# Mutating a minibinder against a NIPSNAP domain-containing protein

The target is a NIPSNAP domain-containing protein from Hyphomicrobiales.

Target sequence: MMLLRVMIVLLAMTGFARAQAVWVDYAWSVEPAQENRFFAAVDKFTNSDVFKTFEGRMLINAHAANGTAPQNFSFAVVYEDLATWEATQANLNGTADWDRFRKALSASGTLVSETVYTHVAGWGEINNERFSWEGAAARVSDPANYVSRLTRLMNSNIMQDFPGSIDVWRVTAGGTPGVSHIVVFGGNSWSELESYRAELGKNADFRAAIAGMAKVRTLLGATWTTTAGSYGSLDLNSVR

Starting binder: MAERFRELLRQLEEARENGSSLQDFVKIVRELRELIRAFSGNSYAAFFASLYGIDDADEYFKLLF

Here is the predicted structure of the unmutated complex.
């Protein structure tokens, strides 16, 4: 009995000591006339031998709505942890396939920004192939309080029928000045997500929860994106 | 505007169901992006509030988590 409890704690500690998932987002601006060239380079790279060793998930997300921002595509590249990202870079560096890919992207598009996010919390289920996304960028003044409030809301009966996914990511590096976090909603369509949001807006307890979160974060912007291509073996649900 | 927006969403869903090429899929998203920008003047909250029957754009924005 005592030995089993010690073993369970040690296993939980080593499992819980696992570093948090990392999302590296590469935002690109691609002129319509260059899109075929740009995505032909992606197709060639994702079919390369070096890509067969990729241990993450790369989503190509097309931006439908992002204000005046110049990017129309993002590569959302998710890794189980930072060490996996470092190992991936070591495997890619110096290979002809990687060098050819980078040159082809740069010849056909403009890299707008690079952001490193660290996973904080998530709920619901993700379709790795087909989701549409809504991002809510925020400046969070009290991260622990914010996450606690959001966790309480997501575990409440109010959210029991939510039809998609919600994940909180913290900006670790890069990104837009003033943005500390992004909340990402995923679903089978923007229409489904927005219909649910409209119904939540009629619920007084939901509105009170949102008002409480407003004490510890400021919303800075929102985006709509949708996954046009999905590559790799990592199940995004395993990130939680 | 709302009619064309809904038609483009239908085309996008059909393209996904039919397994359209990445290039064909992104062309539909580009049309959506151009439509949203032309209508909203980059005020997406007002566009989506109107589309989903929310009277106040600030109220729509407050419903984000």
């Amino acid at each position: 009995m005592m030995l089993l409890r010690v073993m369970i704690v040690l296993l939980a500690m080593t499992g819980f000591a696992r570093a948090q998932a990392v999302w590296v987002d590469y935002a690109w601006s691609v002129e319509p006339a260059q899109e075929n060239r740009f995505f032909a380079a992606v197709d060639k790279f994702t079919n390369s031998d070096v890509f067969k060793t990729f241990e993450g998930r790369m989503l190509i997300n097309a931006h439908a709505a992002n204000g005046t921002a110049p990017q129309n595509f993002s590569f959302a590249v998710v890794y189980e942890d930072l060490a996996t990202w470092e190992a991936t870079q070591a495997n890619l560096n110096g290979t002809a396939d990687w060098d050819r890919f980078r040159k082809a992207l740069s010849a056909s598009g403009t890299l707008v920004s690079e952001t490193v996010y660290t996973h904080v919390a998530g709920w619901g289920e993700i379709n790795n192939e087909r989701f549409s996304w809504e991002g809510a960028a925020a400046r969070v003044s009290d991260p622990a309080n914010y996450v606690s409030r959001l966790t309480r809301l997501m575990n409440s009966n109010i959210m029991q029928d939510f039809p998609g996914s919600i994940d909180v990511w913290r900006v670790t590096a890069g990104g837009t000045p003033g943005v500390s976090h992004i909340v990402v909603f995923g679903g089978n369509s923007w229409s489904e997500l927005e219909s649910y949001r409209a119904e939540l807006g009629k619920n007084a307890d939901f509105r009170a929860a949102i008002a409480g979160m407003a004490k510890v974060r400021t919303l800075l912007g929102a985006t709509w994106t949708t996954t046009a291509g999905s590559y790799g073996s990592l199940d995004l649900n395993s990130v939680r | 505007m709302a009619e064309r927006f809904r038609e483009l969403l239908r085309q996008l869903e059909e393209a996904r169901e039919n397994g359209s090429s990445l290039q064909d899929f992104v062309k539909i998203v580009r049309e959506l992006r151009e439509l949203i920008r032309a209508f909203s003047g980059n005020s997406y909250a007002a566009f989506f509030a109107s589309l989903y029957g929310i009277d106040d754009a600030d109220e729509y924005f407050k419903l984000l988590f």

Every structure and change in binding described here is a computed prediction, not a measurement.

## Round 1: R16W/Y52H/L64W

Does R16W/Y52H/L64W compromise binding relative to the baseline, the best design so far? Yes, predicted binding is weaker, so the starting design stays.

In binder helix 1, W16 still lies against target R130 but loses arginine's hydrogen bonds to T226 and the target backbone, a plausible cost. Binder H52 adds a hydrogen bond to target E194, and W64, in the tail, reaches target E134 and F185 while leaving L219. These new contacts evidently do not compensate.

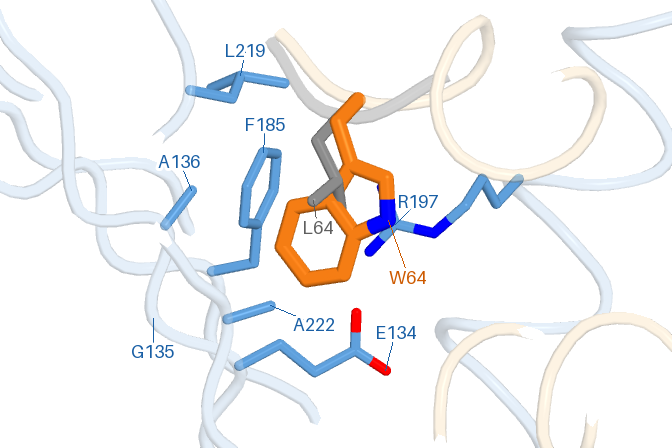
L64W near target E134, A136, F185 and L219, with the old side chain gray, the new one orange and target residues blue. Throughout, dashed lines are the polar contacts of just the one model drawn; the text goes by what most predictions agree on, which may be fewer bonds.

## Round 2: R16K/N42D/Y44N

Does R16K/N42D/Y44N do anything to binding at all? Not really: the prediction is neutral, and the baseline stands.

Binder K16 can still donate hydrogen bonds, now to target S132 and the N188 backbone. Binder D42 and N44 keep target T68 and A65, respectively, but let go of G67, apparently at little net cost.

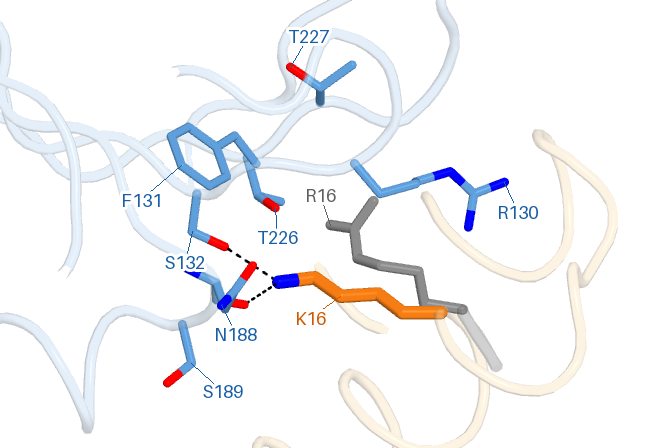
R16K with target R130, S132, N188 and T226.

## Round 3: L9E/E31Q/N42D

Where does L9E/E31Q/N42D stand relative to the baseline? Ahead in predicted binding, and all three mutations carry forward.

In binder helix 1, L9 simply rests on target W190. E9 keeps that contact while hydrogen bonding to the S191 side chain and the backbone of both residues. Binder position 31 has no lasting contact either way, and D42 meets target G67 and T68 as before. E9 is the likeliest contributor, though it is not tested alone.

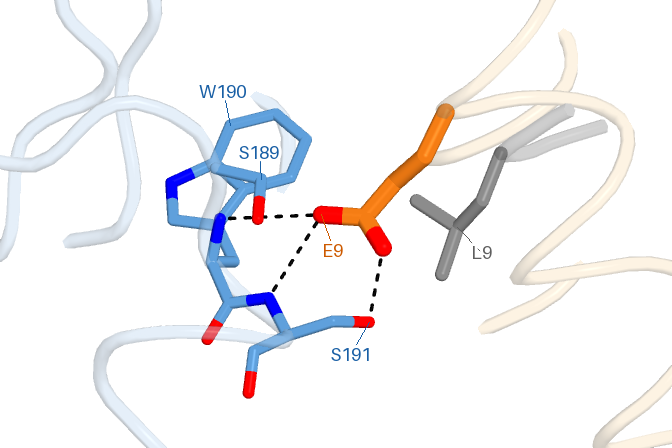
L9E beside target S189, W190 and S191.

## Round 4: E17M/L22D/R33E

Is binding compromised by E17M/L22D/R33E? Yes, severely in the prediction, and the mutations are discarded.

In binder helix 2, L22 sits against target F39, V42 and A228. D22 brings a charge to this nonpolar patch and retains only F39. Binder E33 loses arginine's hydrogen bonds to target N66 and the H63 backbone. Either could be costly, whereas binder position 17 hardly meets the target.

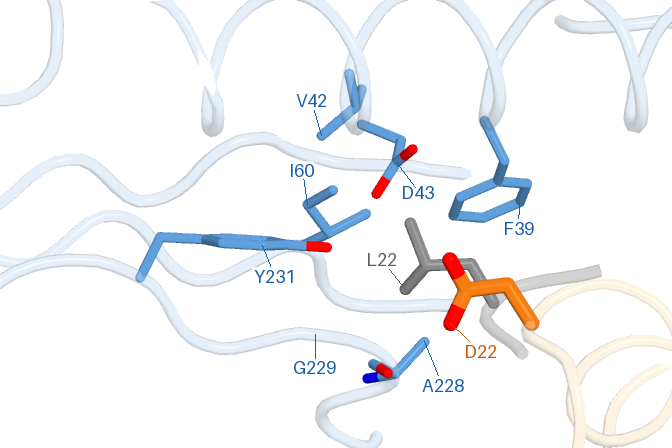
L22D near target F39, V42 and A228.

## Round 5: R16K/L22I

Does R16K/L22I have any effect on binding? Essentially none is predicted, so the baseline is unchanged.

Binder I22 leaves target V42 but keeps F39 and A228 and reaches G229 and Y231, suggesting that the patch accepts another aliphatic shape. Binder K16 keeps the hydrogen bond to the target R130 backbone and trades arginine's others for S132.

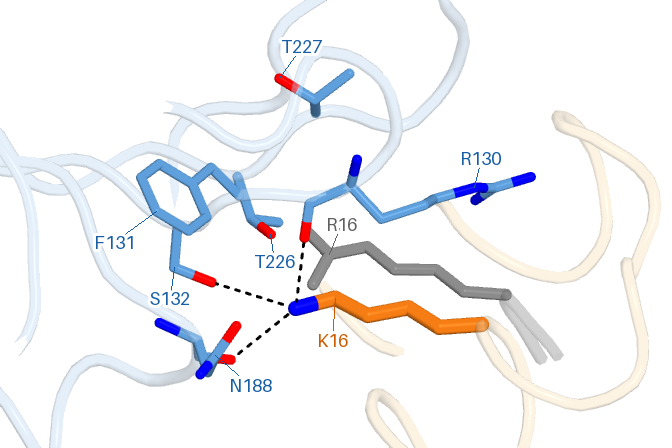
R16K among target R130, F131, S132 and T227.

## Round 6: R37H/F61L/F65W

How does R37H/F61L/F65W compare with the baseline? It falls behind in predicted binding and is dropped.

The binder's last residue, F65, fills a hydrophobic pocket lined by target L150, L153, M159, I166, F185 and F206. W65 touches only F185 and I210 and loses the backbone hydrogen bonds to Y146 and R217, so tryptophan may be too large. Binder L61 also loosens contact with target L219, and H37 loses arginine's faint hold on the G67 loop.

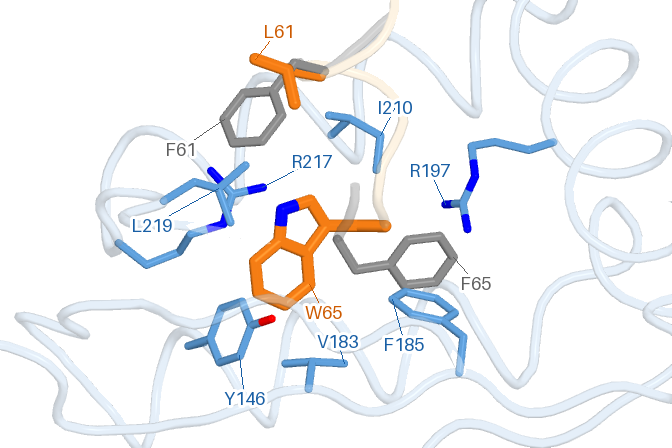
F65W and F61L with target Y146, F185, I210, R217 and L219.

## Round 7: Y52F/K62E

Does Y52F/K62E compromise binding? No, it is predicted to match the baseline, which stays.

Without its hydroxyl, F52 in binder helix 3 cannot hydrogen bond to target S191, but it still lies against S191 and E194. Binder position 62 only grazes the target with either charge. The hydroxyl seems dispensable, unless a new salt bridge from binder E59 to target R207 masks its loss.

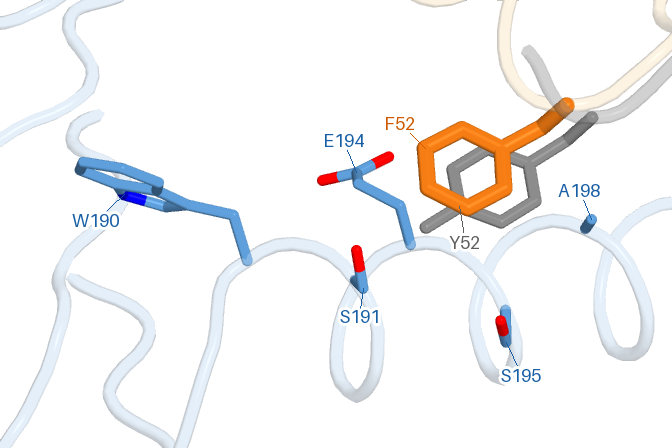
Y52F near target S191, E194, S195 and A198.

## Round 8: R30I/F48L/F61Y

Does R30I/F48L/F61Y change binding at all? Yes, predicted binding drops sharply, and none of these is kept.

Binder I30 gives up arginine's salt bridge with target E35 and its contact with P32, the clearest loss. Binder L48 still meets target E194 and W224, though with a smaller side chain, and Y61 keeps target L219 while hydrogen bonding to the G221 backbone. The blame cannot be assigned to one mutation.

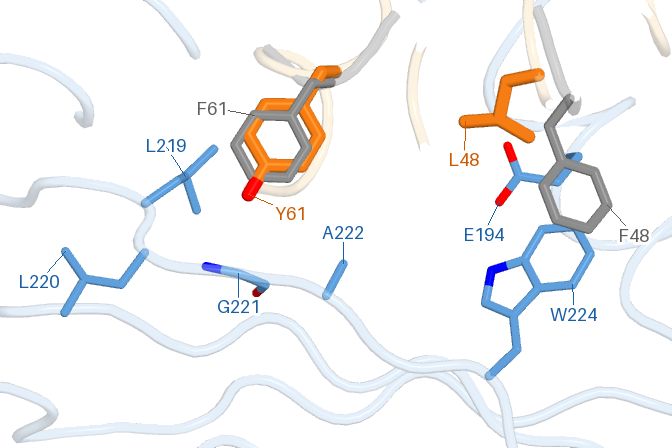
F61Y and F48L with target E194, L219, G221 and W224.

## Round 9: R16E/I36S

Where does R16E/I36S rank against the baseline? Far behind in the prediction, so it is set aside.

Binder E16 forms a salt bridge with target R130, but a carboxylate cannot donate the hydrogen bonds that arginine gives to T226 and the nearby backbone. Binder S36 hydrogen bonds to the target A64 backbone, yet offers less nonpolar cover than isoleucine for A64 and A65. The new polar contacts seem a poor exchange.

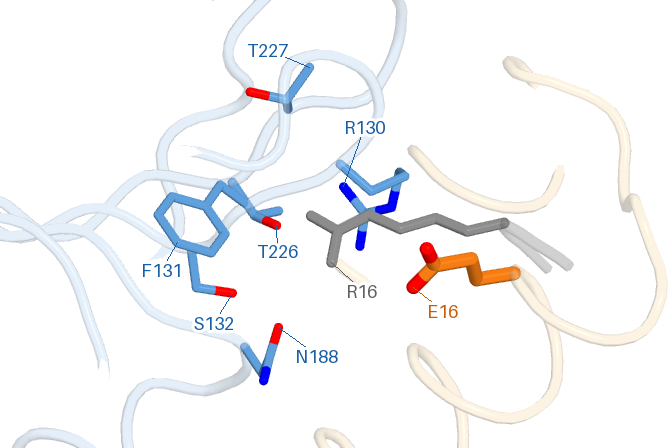
R16E with target R130, F131, T226 and T227.

## Round 10: V29T/I36E

Does binding suffer with V29T/I36E? Yes, it is predicted to weaken, and the baseline holds.

Both mutations put polar groups where binder helix 2 covers target alanines. T29 keeps A62, and E36 keeps A65 while hydrogen bonding to the N66 and G67 backbone, but both lose A64. This strip probably prefers nonpolar partners.

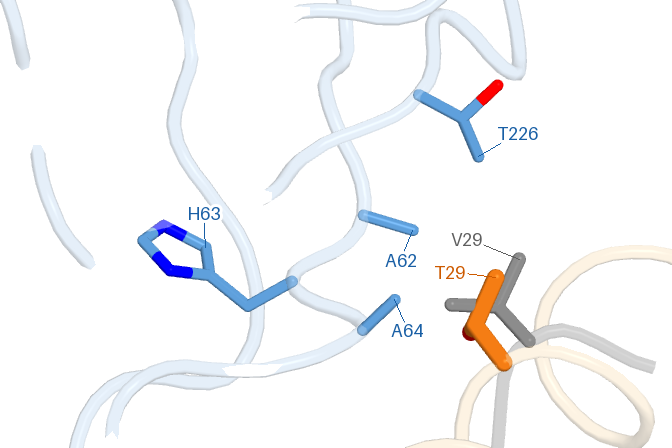
V29T near target A62, H63 and A64.

## Round 11: L32F/L64R/F65R

Does L32F/L64R/F65R make any difference to binding? Yes, a large loss is predicted, and the variant is rejected.

Binder R65 abandons the hydrophobic pocket, which suits a charge poorly, and keeps only a backbone hydrogen bond to target R217. Binder R64 loses leucine's contact with target A136 and merely brushes L219. Since binder F32 meets target W190 just as leucine does, the tail is the likelier cause.

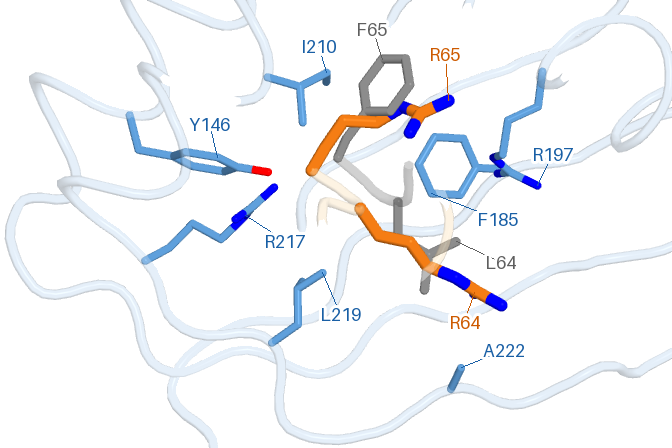
F65R and L64R with target Y146, F185, R217 and L219.

## Round 12: R16K/Y44P

How does R16K/Y44P stand relative to the baseline? It is predicted to be ahead and becomes the new baseline.

Binder K16 hydrogen bonds to target S132, T226 and the R130 backbone. P44 keeps target A65 and W224 but loses tyrosine's contact with A222. R16K also appears in two neutral rounds, which points tentatively to P44. The contacts do not explain the gain, though proline might steady the start of binder helix 3.

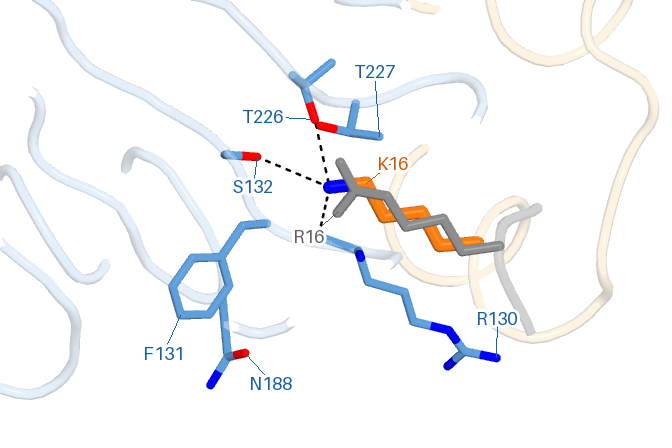
R16K beside target R130, S132 and T226.

## Round 13: R37K/I54M

Does R37K/I54M weaken binding relative to the baseline? No, the two are about even in the prediction, and neither mutation is adopted.

Binder K37 hydrogen bonds to the target G67 backbone, which arginine only skims. Nearby, however, binder R33 loses its bonds to target N66 and A69, perhaps cancelling the benefit. In a binder loop, M54 loses isoleucine's marginal contact with target A198.

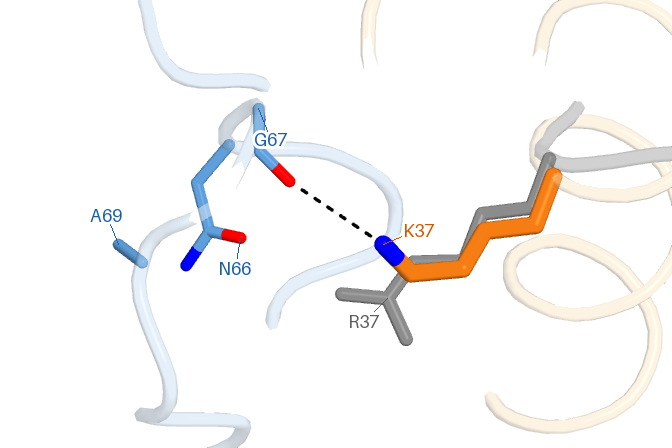
R37K with target N66, G67 and A69.

## Round 14: R37K/F61M

Does R37K/F61M do anything to binding? Yes, it is predicted to strengthen it, and both mutations join the baseline.

Binder K37 again bonds to the target G67 backbone. In binder helix 4, M61 rests on target A222 instead of phenylalanine's partners L219 and G221, and neighboring Y60 gains a hydrogen bond to target R197. Because R37K with I54M is neutral, M61 is the more likely contributor, its flexibility perhaps letting the helix settle.

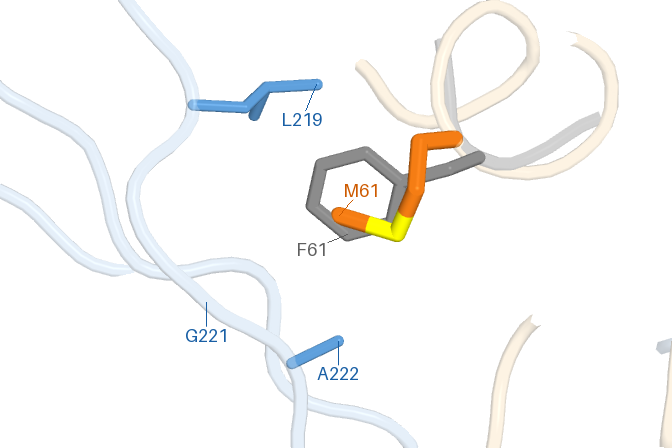
F61M near target L219, G221 and A222.

## Round 15: R6F/I54M

Where does R6F/I54M stand against the baseline? Level in predicted binding, so the baseline remains.

Neither original binder residue holds a steady contact. F6 just grazes target S191, and M54 reaches target A198. Nonpolar contact at these margins appears to add little.

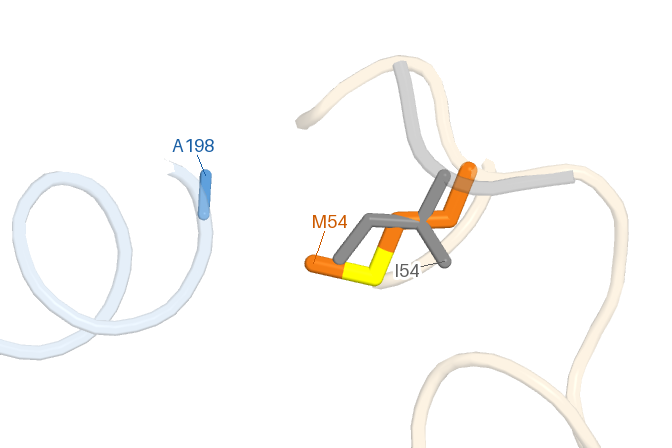
I54M beside target A198.

## What this target wants from a binder

The best design comes from round 14 and carries L9E/R16K/E31Q/R37K/N42D/Y44P/F61M. It has a confidently modelled interface and is predicted to bind far better than the start.

Final binder: MAERFRELERQLEEAKENGSSLQDFVKIVRQLRELIKAFSGDSPAAFFASLYGIDDADEYMKLLF

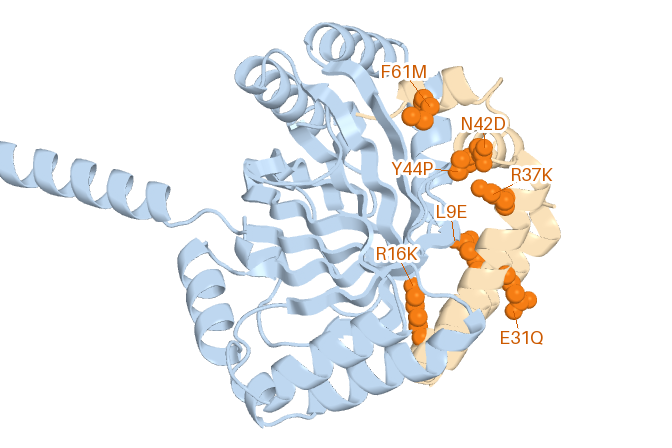
The final complex, with the target pale blue, the binder pale orange and side chains that differ from the start as orange spheres.

Since mutations come in groups, advice on single positions is inferred. The predictions favor phenylalanine at binder position 65 for the target's hydrophobic pocket, with leucine at 64. Along helix 2, they favor aliphatic residues at 22, against target F39, and at 29 and 36, over the alanine strip. Binder R30 pairs with target E35, and R33 bonds to the target backbone.

In helix 1, the predictions favor glutamate at 9, for target W190 and S191, and lysine or arginine at 16 as a hydrogen-bond donor. P44 and M61 each belong to an improved variant, while binder positions 6, 54 and 62 look tolerant.

The predictions disfavor tryptophan or arginine at binder positions 64 and 65, acids at 16, 22 and 33, tryptophan at 16, polar residues at 29 and 36, and loss of the charge at 30.